A binder for this (2Fe-2S)-binding protein from Alphaproteobacteria faces a mixed chemical problem. The site combines cysteine- and glycine-rich loops, aromatic rings and charges of both signs, so nonpolar surface has to be covered without stranding a charged group. Every structure and outcome here is computed, and none has been confirmed by experiment.

The target sequence is MSDSGWYMRFSIRVNGTVHRVEAEPDTPLLWILRDVLGLTGTKYGCGTGDCGACTVLVGSRPRRSCQLRIARLGHASIVTIEGISGAVADGVLKAWREADLSECGYCQSGQIITAIALLTTNVQPSDREIDQAFDGSICRCTAYLGIRRAVHHAANIIKR

The starting minibinder, 63 residues long, is SRRRELERGLRSLVRDGPNLDPEIAAEFIRMMLPHFGVTDPEEVRRVVRTALRLMEEVRRARQ

Predicted complex (target, then binder):
Amino acid sequence: MSDSGWYMRFSIRVNGTVHRVEAEPDTPLLWILRDVLGLTGTKYGCGTGDCGACTVLVGSRPRRSCQLRIARLGHASIVTIEGISGAVADGVLKAWREADLSECGYCQSGQIITAIALLTTNVQPSDREIDQAFDGSICRCTAYLGIRRAVHHAANIIKR
Amino acid sequence: SRRRELERGLRSLVRDGPNLDPEIAAEFIRMMLPHFGVTDPEEVRRVVRTALRLMEEVRRARQ
């Protein structure tokens, strides 16, 4: 059965701006971001919530945007890679630039969002905590050691 | 529908991932396909091969 005739109107806050969108209630947030709002820094990977490529911040927590339906967002604020800001974000961005972790760059937005979420609540994460935060992230174009070093580097930048 | 969602996901990956490491692209597709009802190993191999070929074509067209 097609659901295409059941469009509803939603207001969502993305990167500080309220957007009015029409969509079927079960539309994944990922497609609203990419196809309706043109925010293509958030990437489609597996579509199942396992890989991390689609990760955005929802109310300061990392969430897989491919698994979030627009009708279920409520009033939470969404931050994508295009809208990150502040000392934690600046430190993570600097660390990712200096680490040169990924040859293709496709998964960097999800990695950066994940690192920001982690370092916002845990200023000096252990290697185990880093691994847990990045668990399931498939785009490890470099070894886990590279991600651990980049997170530790970001933590040191933010501390100073 | 599941079919439409699969096609949308594959289209997005092909369009935005031409420089993606082929092994990583294949892994995304292998994670994706069972959730959309594609489980026959021969069909999985065909979808992966076709997607990687299309990504290469997109990459070449940008040159």
């Amino acid at each position: 059965m097609s659901d295409s005739g059941w469009y509803m109107r939603f207001s969502i806050r993305v990167n500080g701006t309220v957007h009015r969108v029409e969509a079927e209630p079960d539309t994944p947030l990922l497609w609203i971001l990419r196809d309706v709002l043109g925010l293509t820094g958030t990437k489609y990977g597996c579509g199942t919530g396992d890989c991390g490529a689609c990760t955005v911040l929802v109310g300061s927590r990392p969430r897989r945007s491919c698994q979030l339906r627009i009708a279920r967002l409520g009033h939470a604020s969404i931050v994508t890679i295009e809208g990150i800001s502040g000392a934690v974000a600046d430190g993570v961005l600097k660390a990712w630039r200096e680490a040169d972790l990924s040859e293709c760059g496709y998964c960097q937005s999800g990695q950066i969002i994940t690192a920001i979420a982690l370092l916002t609540t845990n200023v000096q994460p252990s290697d185990r905590e880093i691994d847990q935060a990045f668990d399931g992230s498939i785009c490890r174009c470099t070894a886990y050691l590279g991600i651990r070093r980049a997170v530790h580097h970001a933590a040191n930048i933010i501390k100073r | 529908s599941r079919r439409r969602e699969l096609e949308r996901g594959l289209r997005s990956l092909v369009r935005d991932g031409p420089n993606l490491d082929p092994e990583i692209a294949a892994e995304f597709i292998r994670m994706m396909l069972p959730h959309f009802g594609v489980t026959d190993p021969e069909e999985v191999r065909r979808v992966v091969r076709t997607a990687l070929r299309l990504m290469e074509e997109v990459r070449r067209a940008r040159q």

The binder meets the site with two helices and their connecting loop. Each round mutates the running best, initially this starting design.

Round 1 changes G to V at position 9 and F to M at position 28. The binder's G9 grazes target W31 and Y44, while its F28 rests on target G45, C51, Y106, C107 and I138. Is this variant predicted to bind more strongly? No, far more weakly, and it has no reliable pose. Valine may crowd the interface, or methionine may fill the ring's space poorly.

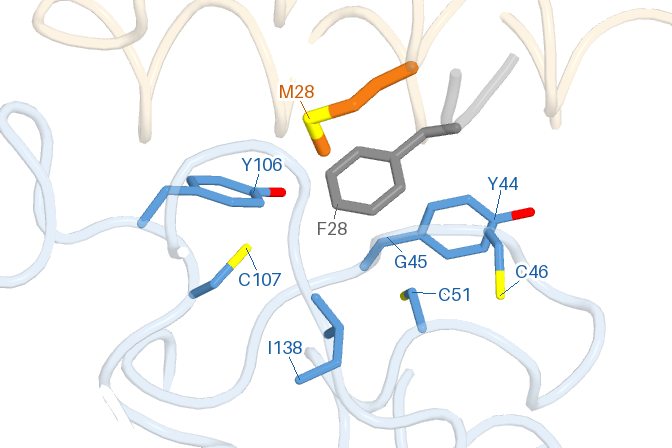
F to M at position 28 near target G45, C51 and Y106, with the old side chain gray, the new one orange and target residues blue. Dashes in these pictures mark polar contacts in a single prediction; the text counts only contacts that most of the models share.

Round 2 changes E to L at position 5, R to Y at 8 and F to Y at 28. The binder's E5 brushes target P28, its R8 lies on target W31 and pairs with D35, and its F28 sits against the cysteine-rich loops. Is affinity likely to rise or fall? It is predicted to fall steeply, with no dependable placement. Losing a salt bridge or burying a hydroxyl could be responsible.

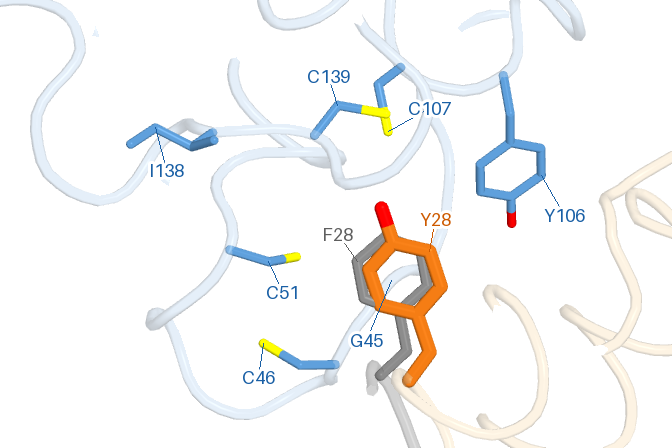
F to Y at position 28, beside target C46, C51 and Y106.

Round 3 changes S to E at position 12, which touches target W31, and R to W at 15, which has no steady partner. Would this favor binding? No, it is predicted to disfavor it. The new E12 keeps target W31 and pairs with R34 but also approaches D35, while binder W15 finds no lasting contact. Repulsion between the acids may outweigh the gains, which include binder D16 reaching target K43 and Y106.

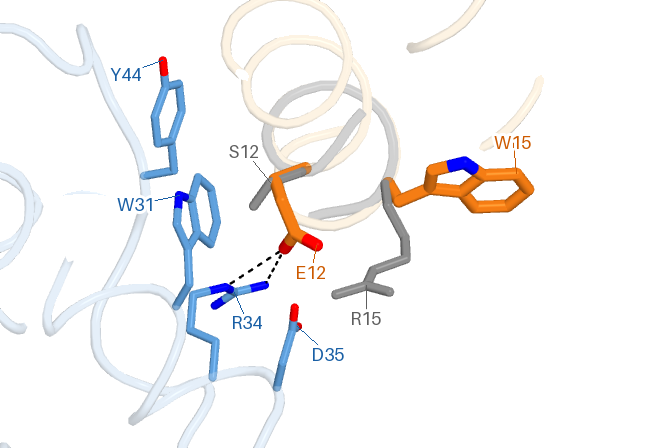
S to E at position 12 and R to W at 15, with target W31, R34 and D35.

Round 4 changes G to A at position 17, L to M at 20 and M to F at 31. The binder's G17 skims target Y106, its L20 leans on that ring, and its M31 covers target C46, D50, C51 and I138. Is this a stronger binder? No, it is modelled as much weaker and cannot be placed with confidence. A rigid ring may fit badly where methionine can bend, though the other mutations could also matter.

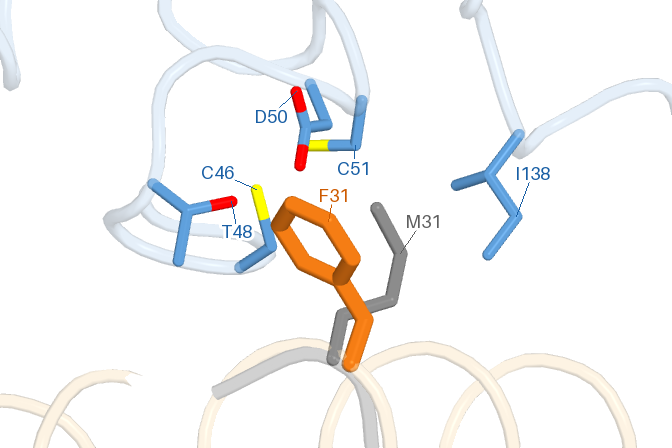
M to F at position 31, laid onto the earlier pose near target C46, D50 and I138.

Round 5 changes S to N at position 12, beside target W31, and F to T at 28, against target G45, C51 and Y106. Should affinity be gained or lost? A large loss is predicted, and no convincing complex forms. Small, polar threonine probably leaves much of the ring's space empty.

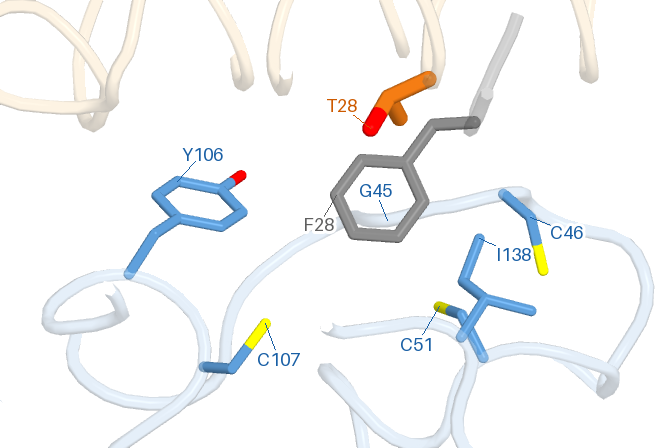
F to T at position 28, with target G45, C51 and Y106.

Round 6 changes R to W at position 8, E to D at 27 and F to M at 28. The original residues meet, respectively, target W31 and D35, target I138, and the patch around target C51 and Y106. Is it true that binding would benefit? False; it is expected to suffer. The new W8 spreads over target L30, W31, R34, D35 and Y44 and hydrogen-bonds to D35, and binder D27 pairs with target R140. Binder M28, however, holds only target G45, a loss that may cancel those gains and more.

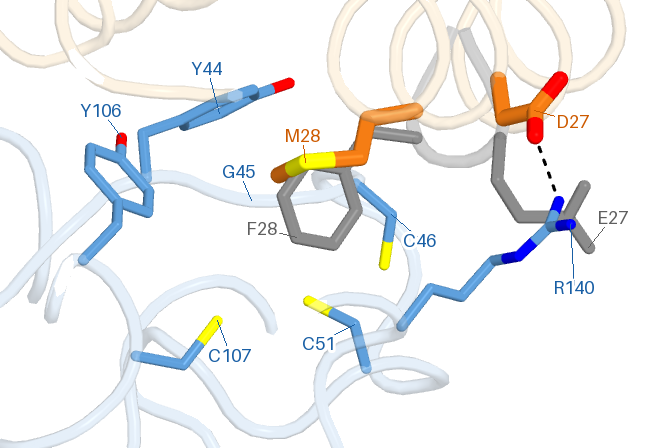
F to M at position 28 and E to D at 27, with target G45, Y106 and R140.

Round 7 changes G to Y at position 9, close to target W31 and Y44, and M to V at 32, which lies on target Y44 and C46. Does the variant bind more tightly? No, the prediction is far weaker binding, without a settled pose. Tyrosine may be too bulky for glycine's place, and valine too short to replace methionine.

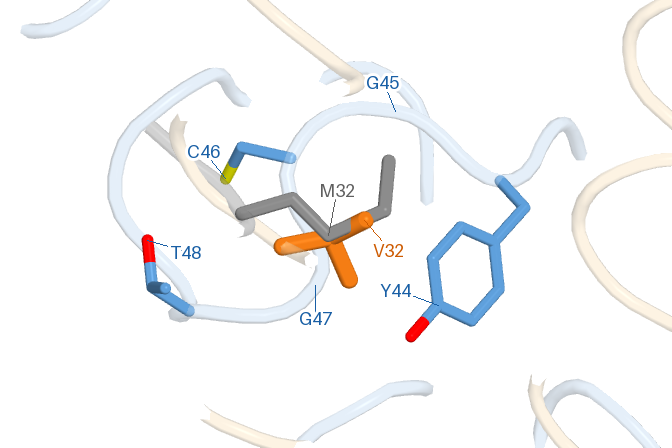
M to V at position 32, near target Y44 and C46.

Round 8 changes G to D at position 9 and S to P at 12, both next to target W31. Which way is affinity likely to move? Sharply down in the prediction, which yields no trustworthy arrangement. Proline tends to disrupt a helix, and aspartate may push a charge into a cramped space.

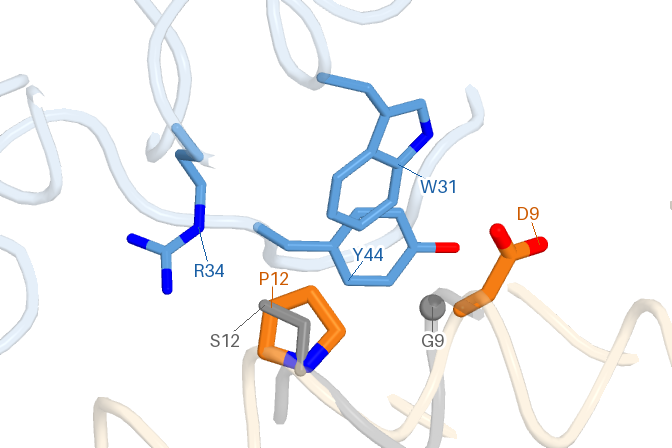
S to P at position 12 and G to D at 9, laid onto the earlier pose near target W31 and Y44.

Round 9 changes R to M at position 8, R to D at 15 and M to F at 32. The binder's R8 engages target W31 and D35, its R15 has no stable contact, and its M32 meets target Y44 and C46. Would these mutations help binding? No, they are predicted to hurt it badly, leaving the pose uncertain. Removing positive charge near target D35 is one possible cause, and crowding at binder position 32 is another.

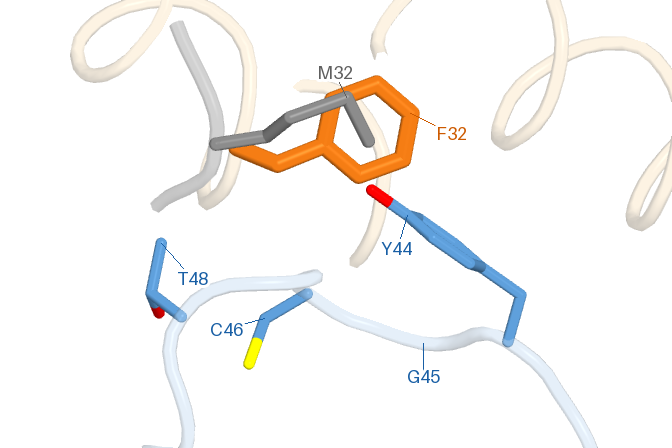
M to F at position 32, with target Y44, G45 and C46.

Round 10 changes R to N at position 8, the partner of target W31 and D35, and F to Y at 36, which just reaches target Y44. Is the result a stronger binder? No, it is computed to be weaker. The new N8 still touches target W31 but forms no salt bridge, and binder Y36 only grazes target G47. Asparagine seems to offer little in exchange for the charge.

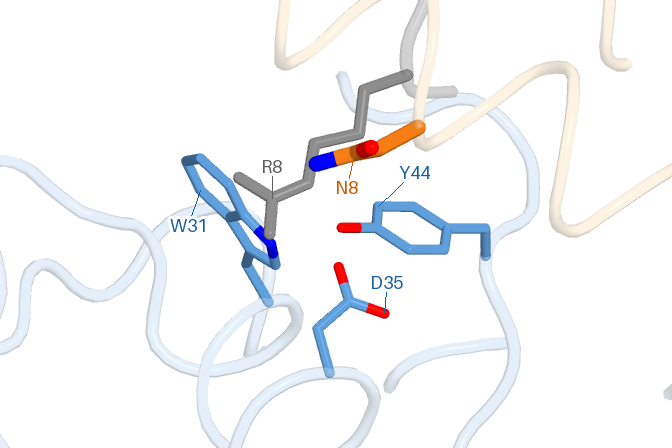
R to N at position 8, with target W31, D35 and Y44.

Round 11 changes R to F at position 8, again at target W31 and D35, and I to L at 24, which rests on target C139. Is affinity likely to grow or shrink? It is predicted to grow, and both mutations enter the running best. The new F8 lies across target L30, W31, R34, D35 and Y44, while binder L24 only brushes target C104 and C107. Binder E5 also gains a salt bridge to target R69. Broad nonpolar packing plausibly repays the lost arginine, although neither mutation is tested alone.

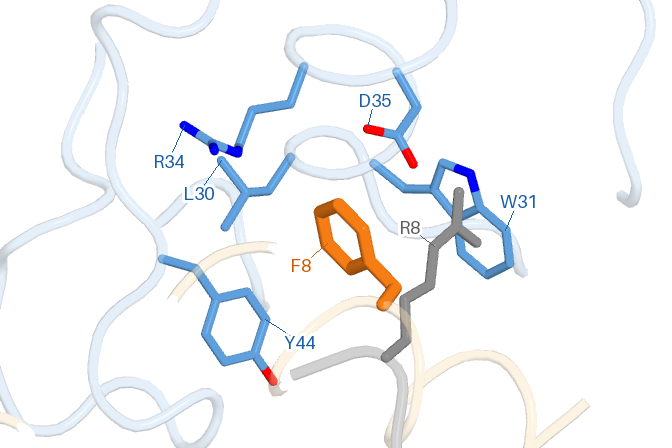
R to F at position 8, among target L30, W31, R34, D35 and Y44.

Round 12 changes D to F at position 16, D to M at 21 and M to L at 31. In the running best, D16 pairs with target R34 and touches Y106, binder D21 meets target C104, and binder M31 meets target C46 and I138. Would this strengthen binding? No, a marked weakening is predicted, with no credible pose. Phenylalanine cannot replace the salt bridge, which may be part of the reason.

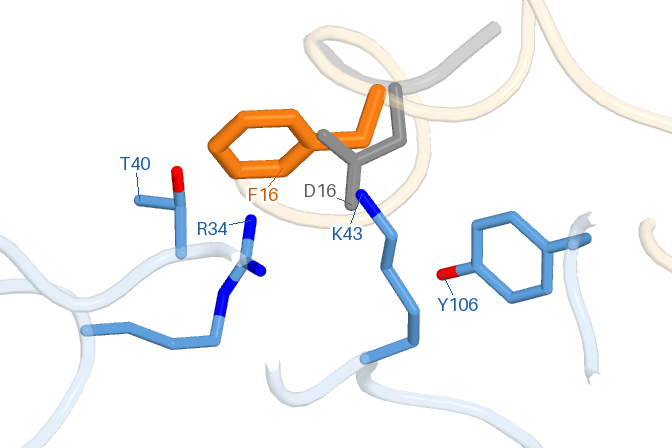
D to F at position 16, laid onto the earlier pose near target R34, K43 and Y106.

Round 13 changes E to P at position 5, S to R at 12 and L to F at 24. The binder's E5 touches target P28 and W31 and pairs with R69, close to D26. Its S12 hydrogen-bonds to target R34 and meets Y44, and its L24 skims target C104 and C107. Is the variant stronger? No, it is modelled as far weaker and has no clear position on the target. Proline may distort the helix, and arginine may repel target R34.

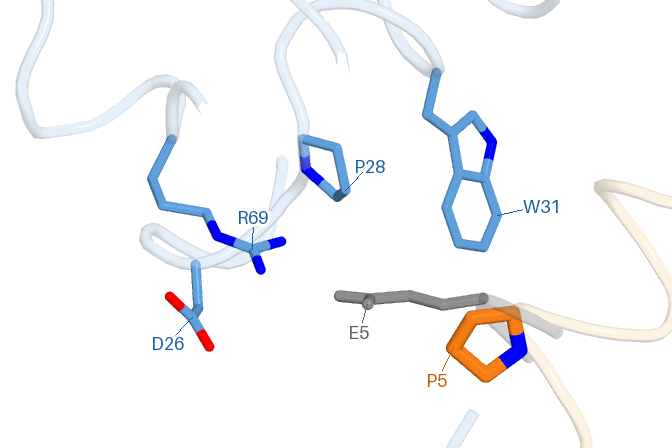
E to P at position 5, laid onto the earlier pose near target P28, W31 and R69.

Round 14 changes R to A at position 4, D to E at 16 and E to Q at 27. The binder's R4 lies on target W31, its D16 meets target R34 and Y106, and its E27 grazes target I138. Is a gain or a loss of affinity likely? A gain is predicted, and the running best takes up all three mutations. The binder's A4 and Q27 keep their predecessors' contacts, while its E16 now pairs with both target R34 and K43 and still touches Y106. Glutamate's extra reach is a likely contributor, though its effect is not isolated.

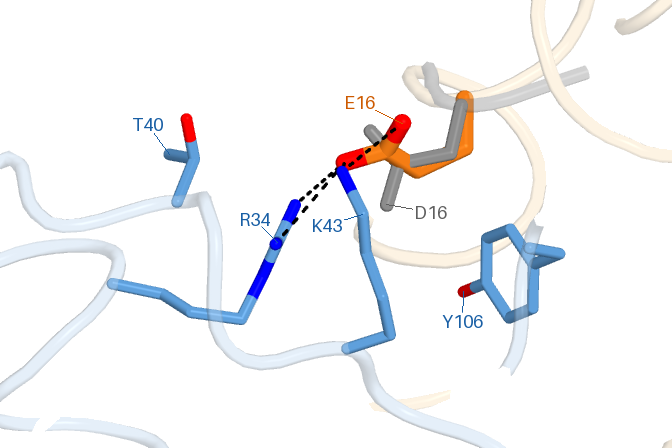
D to E at position 16, with target R34, K43 and Y106.

Round 15 changes F to Y at positions 8, 28 and 36. The binder's F8 covers the patch around target W31, its F28 meets target G45, C46, C51 and Y106, and its F36 brushes target Y44. Would the added hydroxyls favor binding? No, they are predicted to disfavor it strongly. The new Y8 hydrogen-bonds to target D35 but loses L30 and R34, and binder R11 loses its salt bridge to target D35. Binder Y28 keeps the same neighbors, and binder Y36 skims target G47. These shifts hardly explain so large a drop, though burying hydroxyls may be costly.

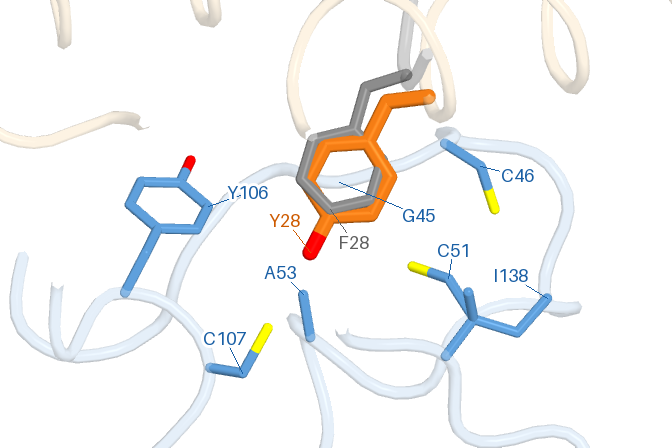
F to Y at position 28, among target G45, C46, C51 and Y106.

Round 16 changes E to I at position 5, which meets target P28 and R69, and F to I at 28, set against target G45, C46, C51 and Y106. Does this make a stronger binder? No, a much weaker one is predicted, lacking a firm pose. The salt bridge to target R69 is no longer possible, and branched isoleucine probably mimics a flat ring poorly.

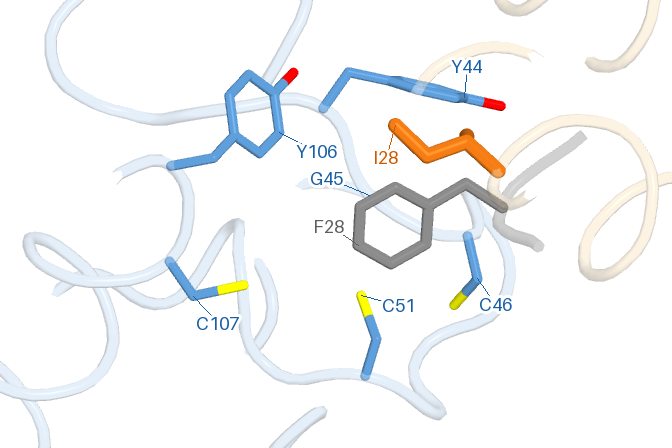
F to I at position 28, near target G45, C51 and Y106.

Round 17 changes G to L at position 9, L to N at 13 and E to Q at 16. The binder's G9 grazes target Y44, its L13 rests on that ring, and its E16 pairs with target R34 and K43. Will affinity probably climb or drop? It is expected to drop heavily, and no reliable complex emerges. Added bulk, lost nonpolar packing and a neutralized charge could each contribute.

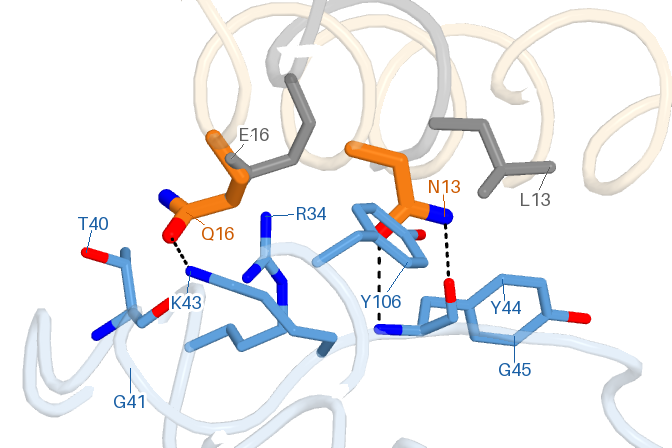
E to Q at position 16 and L to N at 13, with target R34, K43 and Y44.

Round 18 changes E to K at position 16, which bridges target R34 and K43, and L to K at 20, which leans on target Y106. Is it true that these lysines would aid binding? False; they are predicted to impair it severely, with no dependable pose. One would face positive charges and the other replaces a nonpolar contact, so both are plausible causes.

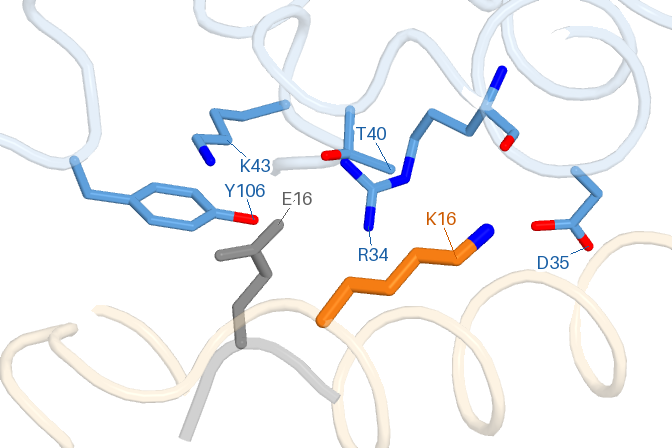
E to K at position 16, laid onto the earlier pose near target R34, K43 and Y106.

The best design overall comes from round 14 and carries A4, F8, E16, L24 and Q27. Its predicted binding is far better than that of the start, and its modelled interface is confident.

The final sequence is SRRAELEFGLRSLVREGPNLDPELAAQFIRMMLPHFGVTDPEEVRRVVRTALRLMEEVRRARQ

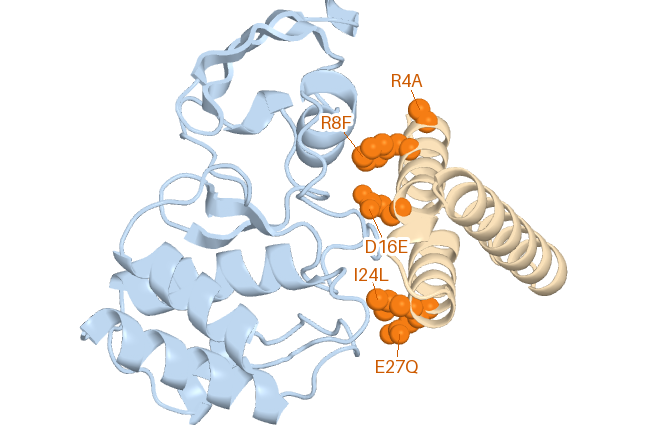
The whole final complex, with the target pale blue, the binder pale orange and side chains that differ from the start as orange spheres.

The predictions favor two phenylalanine anchors on the binder: position 8 on the patch around target W31 and Y44, and position 28 against target G45, C46, C51 and Y106. Between them, they favor an acid at binder position 16, with glutamate long enough to reach both target R34 and K43. Binder E5 pairs with target R69, and binder R11 and R15 with target D35. Nonpolar support comes from binder L13 and M32 on target Y44, binder L20 on target Y106, and binder M31 on target C46 and I138.

Because the mutations always come in groups, the cautions are inferences. Every variant that replaces binder G9, F28, M31 or M32 is predicted to bind less well, so the safer choice is glycine at 9, phenylalanine at 28 and flexible methionines at 31 and 32. The predictions also argue against hydroxyls on the anchor rings, prolines in the first helix, an acid at binder position 12 near target D35, and a neutral or positive side chain at binder position 16.